# Editing a minibinder against a DUF6917 domain-containing protein

The target is a DUF6917 domain-containing protein from Actinomycetes.

Target sequence: MTSSFSLPAAPPSLDSGLHENGAKRAVRGTLVKVLLHERTDRGMVLEPFAARCVRRGEVHELLTTDRWTDVPGARVDRVGFLGFVELDLGGVVDRGDTVLIGGEPVGTVLGFDGCHLPNHYNIVIHSPRLLSGWSLALAPETPVVFAPAG

Starting binder: DLDRILRSGRYIDVEEYENRNGDIVSLVFFRPEIVIRDGRRYFVQPVDIYVNGVLVLEFINVTDLDRRR

The predicted pose of the binder on its target:
Amino acid sequence: MTSSFSLPAAPPSLDSGLHENGAKRAVRGTLVKVLLHERTDRGMVLEPFAARCVRRGEVHELLTTDRWTDVPGARVDRVGFLGFVELDLGGVVDRGDTVLIGGEPVGTVLGFDGCHLPNHYNIVIHSPRLLSGWSLALAPETPVVFAPAG
Amino acid sequence: DLDRILRSGRYIDVEEYENRNGDIVSLVFFRPEIVIRDGRRYFVQPVDIYVNGVLVLEFINVTDLDRRR
Repeated sequence: MTSSFSLPAAPPSLDSGLHENGAKRAVRGTLVKVLLHERTDRGMVLEPFAARCVRRGEVHELLTTDRWTDVPGARVDRVGFLGFVELDLGGVVDRGDTVLIGGEPVGTVLGFDGCHLPNHYNIVIHSPRLLSGWSLALAPETPVVFAPAG
Repeated sequence: DLDRILRSGRYIDVEEYENRNGDIVSLVFFRPEIVIRDGRRYFVQPVDIYVNGVLVLEFINVTDLDRRR
């Protein structure tokens, strides 16, 4: 390993990443594919880690759930699929970030699921309604912003 | 020392930006690996975070590849 690393002794907090690196910049991307479906039995499990450092050019999947939780490792069954975002600017994406698509708030980042690694994360967004690319009438090339809370 | 690390070429990418306080943040991404600990596989990618050239956090993007079991 070119640098030493250690696994966290305990899962990171599900709080925002502000205590990790101060007043962060928003992460920005562009939808490159829209997904239209919903599932009520997805069986997804949230990762216990509340933040990801991401690079420009990474492509990640966006989905919503209408079930809020602050429990690390919580099961998520109800999901709406939004699509794939390609990042134009990197940074840190945290639980609690506001997600804007086409300038409209969609929800807040709830957490991450890594079932498709090494290819991409699922970025899970809490919204009061189950939202999909169909219900929001999303189109490719729509801007996406992960804005720090507050 | 950020300058030494950047000259070394041992990283795979850098994201550098100005944060809302006007500080220059540098995220130095290293090569990810799969690591086995206590019989579980983890996908890990170290990311060193510098603010104004000073190392403030050795962050790790971590995913438990066996969590769904």

All structures and effects on binding described here are computed predictions, not measurements.

## Trial 1: E15D

Binder E15, in the first strand, forms a salt bridge with target R56 and hydrogen-bonds to the backbones of target R56 and G90. Shortening it to aspartate sends computed binding far down, and the starting design remains the running best. The variant has no reliable placement on the target. Since the charge is unchanged, the likely loss is reach: aspartate is one methylene shorter.

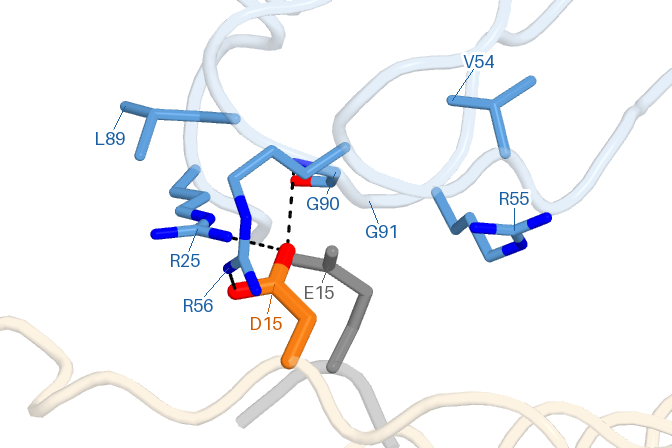
E15D near target R55, R56 and G90, with the old side chain gray, the new one orange and target residues blue. Dashes in these pictures mark polar contacts in a single prediction; the text goes by what most predictions agree on, which may be fewer bonds.

## Trial 2: Y17H, E18T, N61P and T63R

In the binder, Y17 rests against target R25 and G91, E18 grazes target R25, N61 hydrogen-bonds to the backbone of target C53, and T63 meets target E47, G114 and L117. The variant ranks far lower and is dropped. No dependable complex emerges. Proline may disrupt the fifth strand, but its effect cannot be separated from the others.

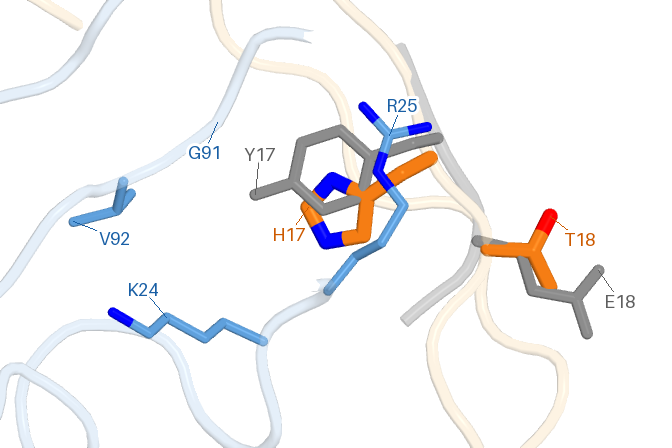
Y17H and E18T, laid onto the earlier design's pose, near target K24, R25 and G91.

## Trial 3: E15R and F59I

Binder E15 pairs with target R56, while binder F59 covers target A51 and C53. With both replaced, the design comes out far behind in the prediction and is discarded. Its position on the target is uncertain. Arginine would plausibly be repelled by target R55 and R56, though losing the aromatic ring may also matter.

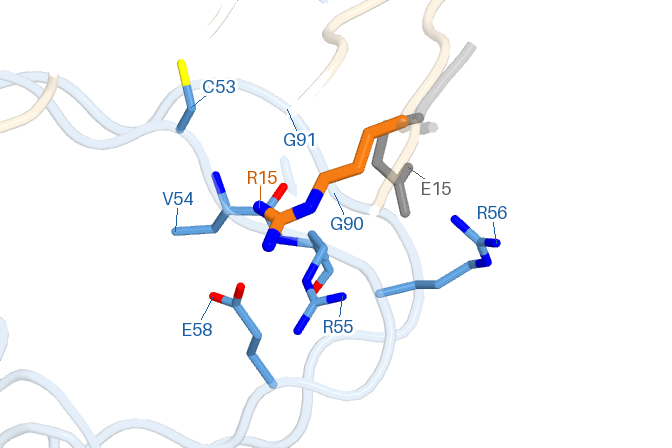
E15R, superimposed on the earlier design's pose, near target R55, R56 and G90.

## Trial 4: R67D

Binder R67, in the terminal loop, lies against target V45 and hydrogen-bonds to the backbone of target L46. Reversing its charge leaves computed binding about level, and the edit is not kept. The aspartate sits near the like charge of target E47. That this costs so little suggests the arginine contributes little overall.

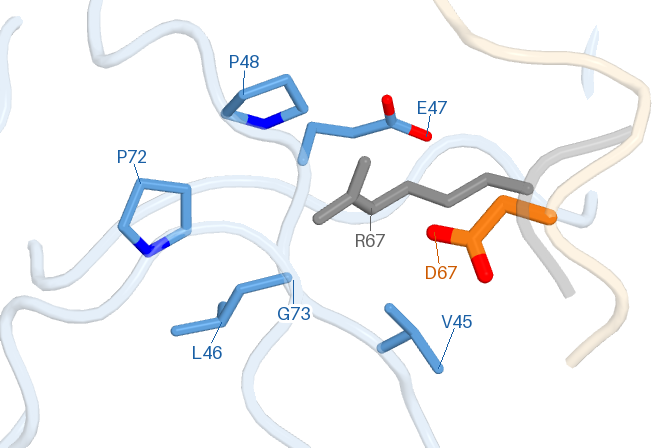
R67D beside target V45, L46 and E47.

## Trial 5: V14Y, F29W, V35M and R67I

Binder V14 hydrogen-bonds through its backbone to target R56, and binder F29 lies across target C53, V54 and R55. Binder V35 brushes target F5, and binder R67 meets target V45 and L46. The combination ranks far lower and is set aside.

The tryptophan keeps the same partners, the methionine reaches target F5 and L7, and the isoleucine touches target V45 and E47. However, binder position 14 loses its hydrogen bond, and the first strand loses packing against target G90, G91 and A23. That loosening may outweigh the gains.

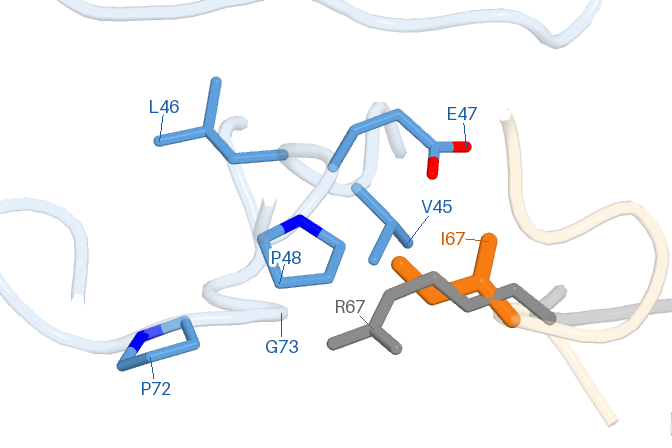
R67I beside target V45, L46 and E47.

## Trial 6: R67L

Leucine replaces binder R67, the neighbour of target V45 and L46. Computed binding goes up, making this the running best.

The leucine rests against target V45 and E47. Nearby, the backbone of binder D64 gains a hydrogen bond to target E47 and binder R68 reaches target V45, although binder F43 leaves target P118. A nonpolar side chain probably suits the valine and the glutamate's hydrocarbon stem, helping the binder's tail settle.

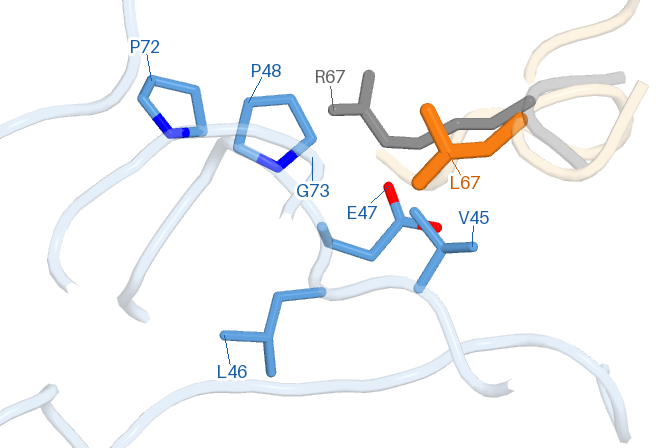
R67L with target V45, E47 and P48.

## Trial 7: I60A and V62A

In the running best, binder I60 only skims target S6. Binder V62 touches target F49 and hydrogen-bonds through its backbone to target R52. The double alanine variant comes out ahead in the prediction, and both edits are carried forward.

Binder A62 preserves both interactions, while A60 has no lasting target contact. The larger side chains appear dispensable, but the contacts do not explain the gain.

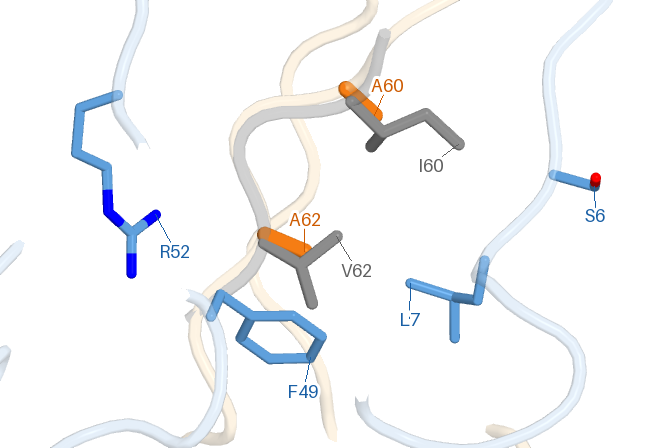
V62A and I60A near target S6, F49 and R52.

## Trial 8: N21D

Binder N21 sits in a loop against target A23. With aspartate there, the design ranks about the same, and the running best stands. The new residue keeps that contact, as might be expected from its similar shape.

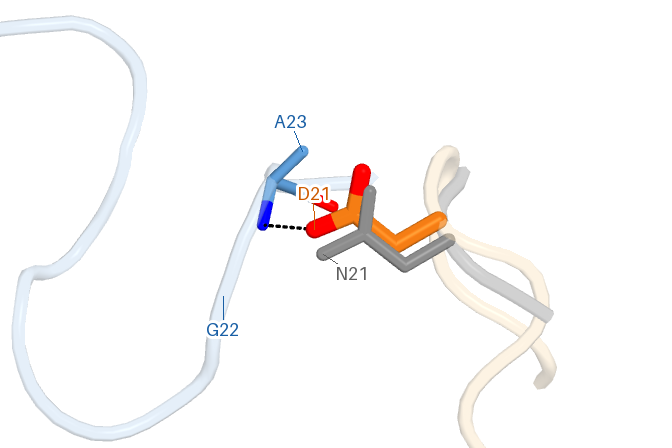
Binder edit N21D beside target G22 and A23.

## Trial 9: T63I

Binder T63 touches target E47 and L117 and hydrogen-bonds to target R52. Computed binding is essentially unchanged by isoleucine, so threonine stays. Isoleucine gives up the hydrogen bond but adds contacts with target G114 and Y121, while binder R68 gains a salt bridge to target E47. The gains and the loss may cancel.

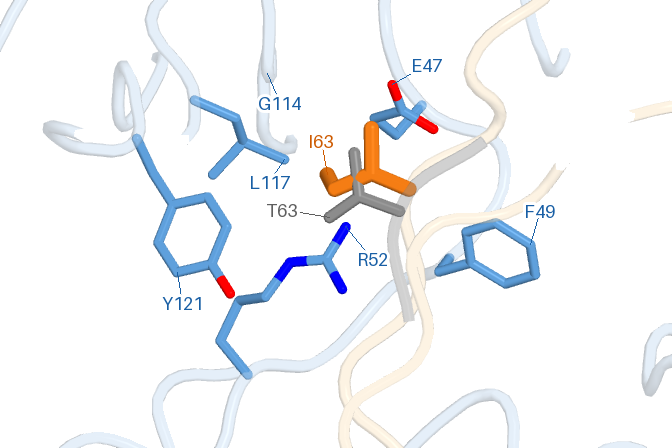
T63I among target E47, R52, G114, L117 and Y121.

## Trial 10: R20N, V25L, E33D and L67V

Binder R20 hydrogen-bonds to the backbones of target G22 and A23, and binder V25 has no regular target partner. Binder E33 lies against target F5, and binder L67 against target V45 and E47. This set ranks lower and is not adopted.

The asparagine trades the bond to target G22 for one to target K24, and the new leucine meets target E20. The aspartate loses target F5, and the valine loses target E47. These two shortenings could explain the decline, though neither is tested alone.

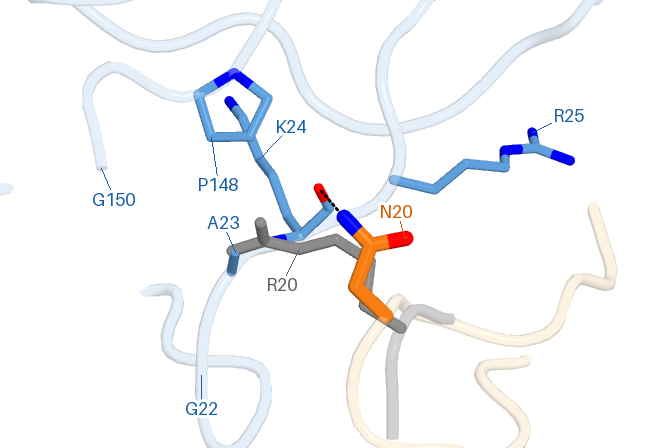
R20N near target G22, A23 and K24.

## Trial 11: N21D, D23N, E33R and D48L

Binder N21 touches target A23 and binder E33 touches target F5, while binder D23 and D48 make no consistent target contact. The variant ranks higher and becomes the running best, with all four edits.

Binder D21 now hydrogen-bonds to the backbone of target A23, and binder N23 to that of target N21. Binder Y17, N19 and V25 all gain contacts with target E20. Binder R33 only grazes the target, and L48 has no steady contact with it. Removing the charge at binder position 23 may ease the approach to acidic target E20. Since N21D alone makes little difference, the gain probably requires at least one other edit.

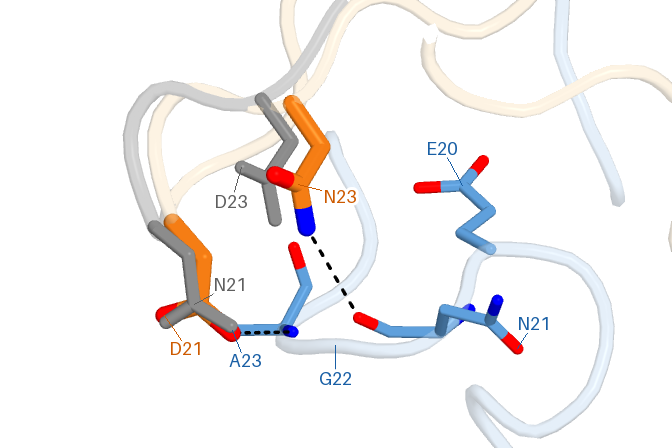
Binder edits N21D and D23N beside target E20, N21, G22 and A23.

## Trial 12: Y17E, N19Y, I49T and V56D

Binder Y17 and N19 both hydrogen-bond to target E20, with the tyrosine also against target R25 and G91. Binder I49 contacts target H19, and binder V56 brushes target H19 and N21. Computed binding falls steeply, and the edits are rejected. No trustworthy bound arrangement is found. New acids near target E20, together with the loss of the ring at binder position 17, are plausible causes.

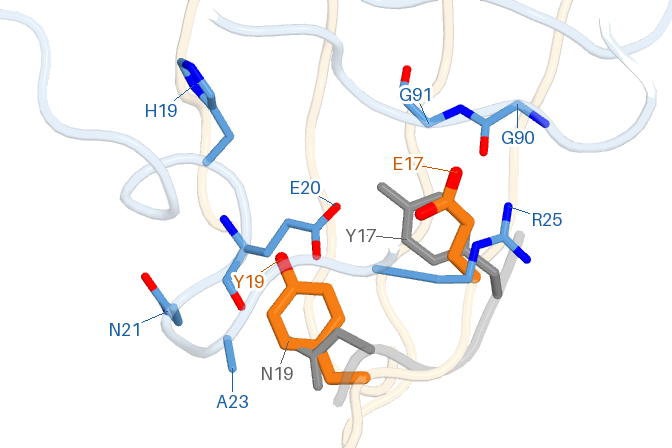
Y17E and N19Y, overlaid on the earlier design's pose, near target E20, R25 and G91.

## Trial 13: E15V and Y17K

Binder E15 engages target R56 and G90, while binder Y17 spans target E20, R25 and G91. The pair of edits comes out far behind in the prediction and is not retained.

Valine touches target R55 and G90, but its side chain can form neither a salt bridge nor hydrogen bonds. Lysine pairs with target E20 but loses the tyrosine's packing. The new salt bridge apparently cannot repay these losses.

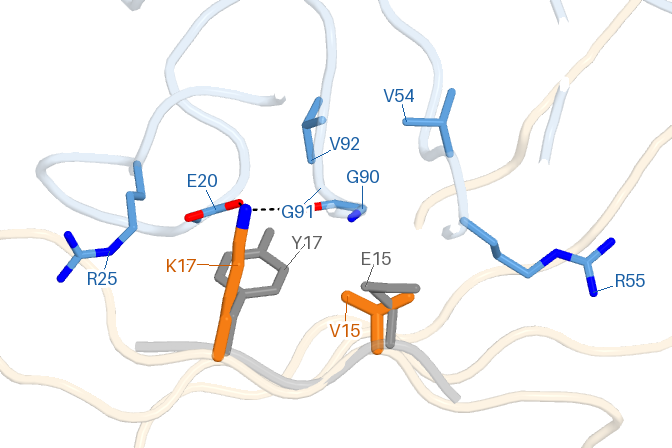
E15V and Y17K among target E20, R25, R55 and G90.

## Trial 14: L27A and L57N

Binder L27 nestles against target C53 and G91, whereas binder L57 makes only glancing contact with target H19. The variant ranks far lower, leaving the running best unchanged. How it would dock is unresolved. Alanine probably leaves a gap in the nonpolar interface, though asparagine might also unsettle the binder's own sheet.

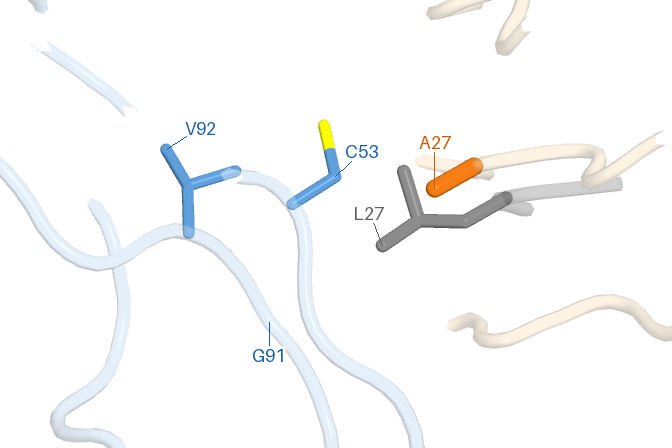
L27A facing target C53, G91 and V92.

## Trial 15: V14I, N19T, I49G and F59L

Binder V14 and N19 hydrogen-bond to target R56 and E20, respectively. Binder I49 and F59 both meet target H19, and the phenylalanine also covers target A51 and C53. Computed binding goes down sharply, and none of the edits is kept.

Binder I14, T19 and G49 lack stable target contacts, and binder L59 retains only target C53. Unedited binder Y17 also loses target E20 and G91, suggesting that the disturbance spreads beyond the edited sites.

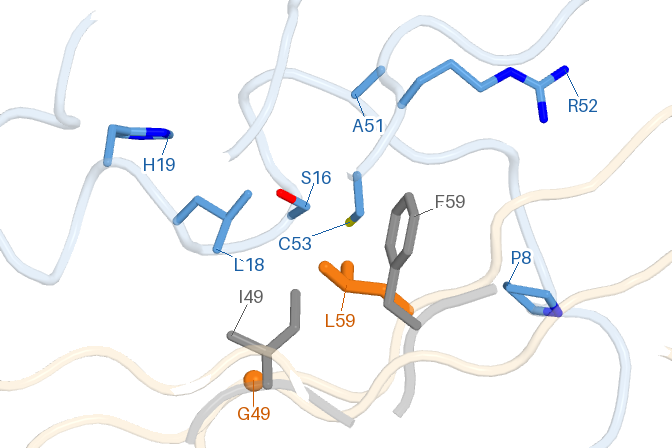
F59L and I49G near target H19, A51 and C53.

## Trial 16: Y42K

Binder Y42 lies against target L7 and F49. With lysine there, the design comes out behind in the prediction, so tyrosine stays. Lysine finds no lasting target partner. Binder V35 and F43 gain contacts, but these apparently do not replace an aromatic ring between two hydrophobic side chains.

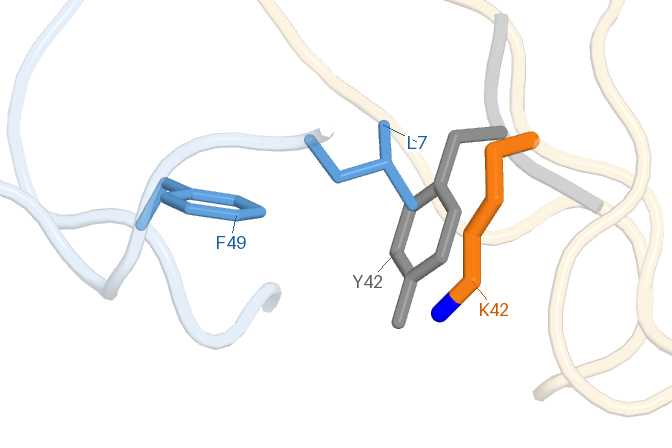
Y42K beside target L7 and F49.

## The final design

The best design overall comes from trial 11 and ranks far higher than the start in the prediction. It carries N21D, D23N, E33R, D48L, I60A, V62A and R67L.

Final binder: DLDRILRSGRYIDVEEYENRDGNIVSLVFFRPRIVIRDGRRYFVQPVLIYVNGVLVLEFANATDLDLRR

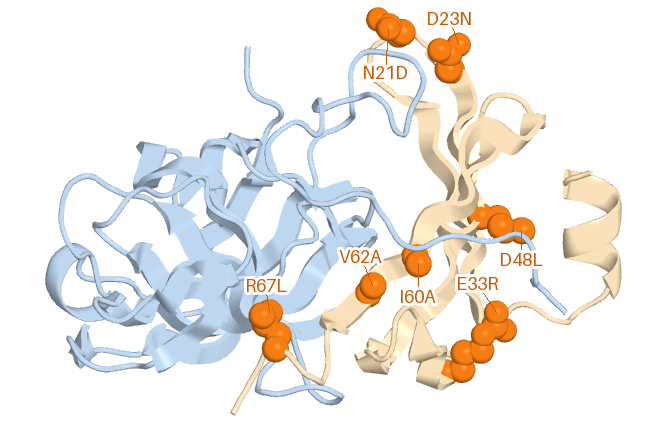
The whole final complex, with the target pale blue, the binder pale orange and side chains that differ from the start as orange spheres.

## What this target wants from a binder

The predictions favor acidic side chains facing target R55 and R56, supplied by binder D13 and E15. Length matters at position 15, where even aspartate ranks far lower. Next to this patch, binder L27, F29 and F59 provide bulky nonpolar cover around target C53, and binder Y17 links target E20, R25 and G91. Variants that change these four positions all fall far behind, although each includes other edits.

Single edits support tyrosine over lysine at binder position 42, against target L7 and F49, and leucine over arginine or aspartate at binder position 67, against target V45 and E47. Alanine suffices at binder positions 60 and 62, and position 63 accepts threonine or isoleucine. Along target residues 20 to 24, the favored design uses polar binder residues N19, R20, D21 and N23 to hydrogen-bond with the target backbone.

The predictions argue against shortening binder E15 or removing its negative charge, shrinking the central hydrophobic side chains, and exchanging interface tyrosines for charged residues.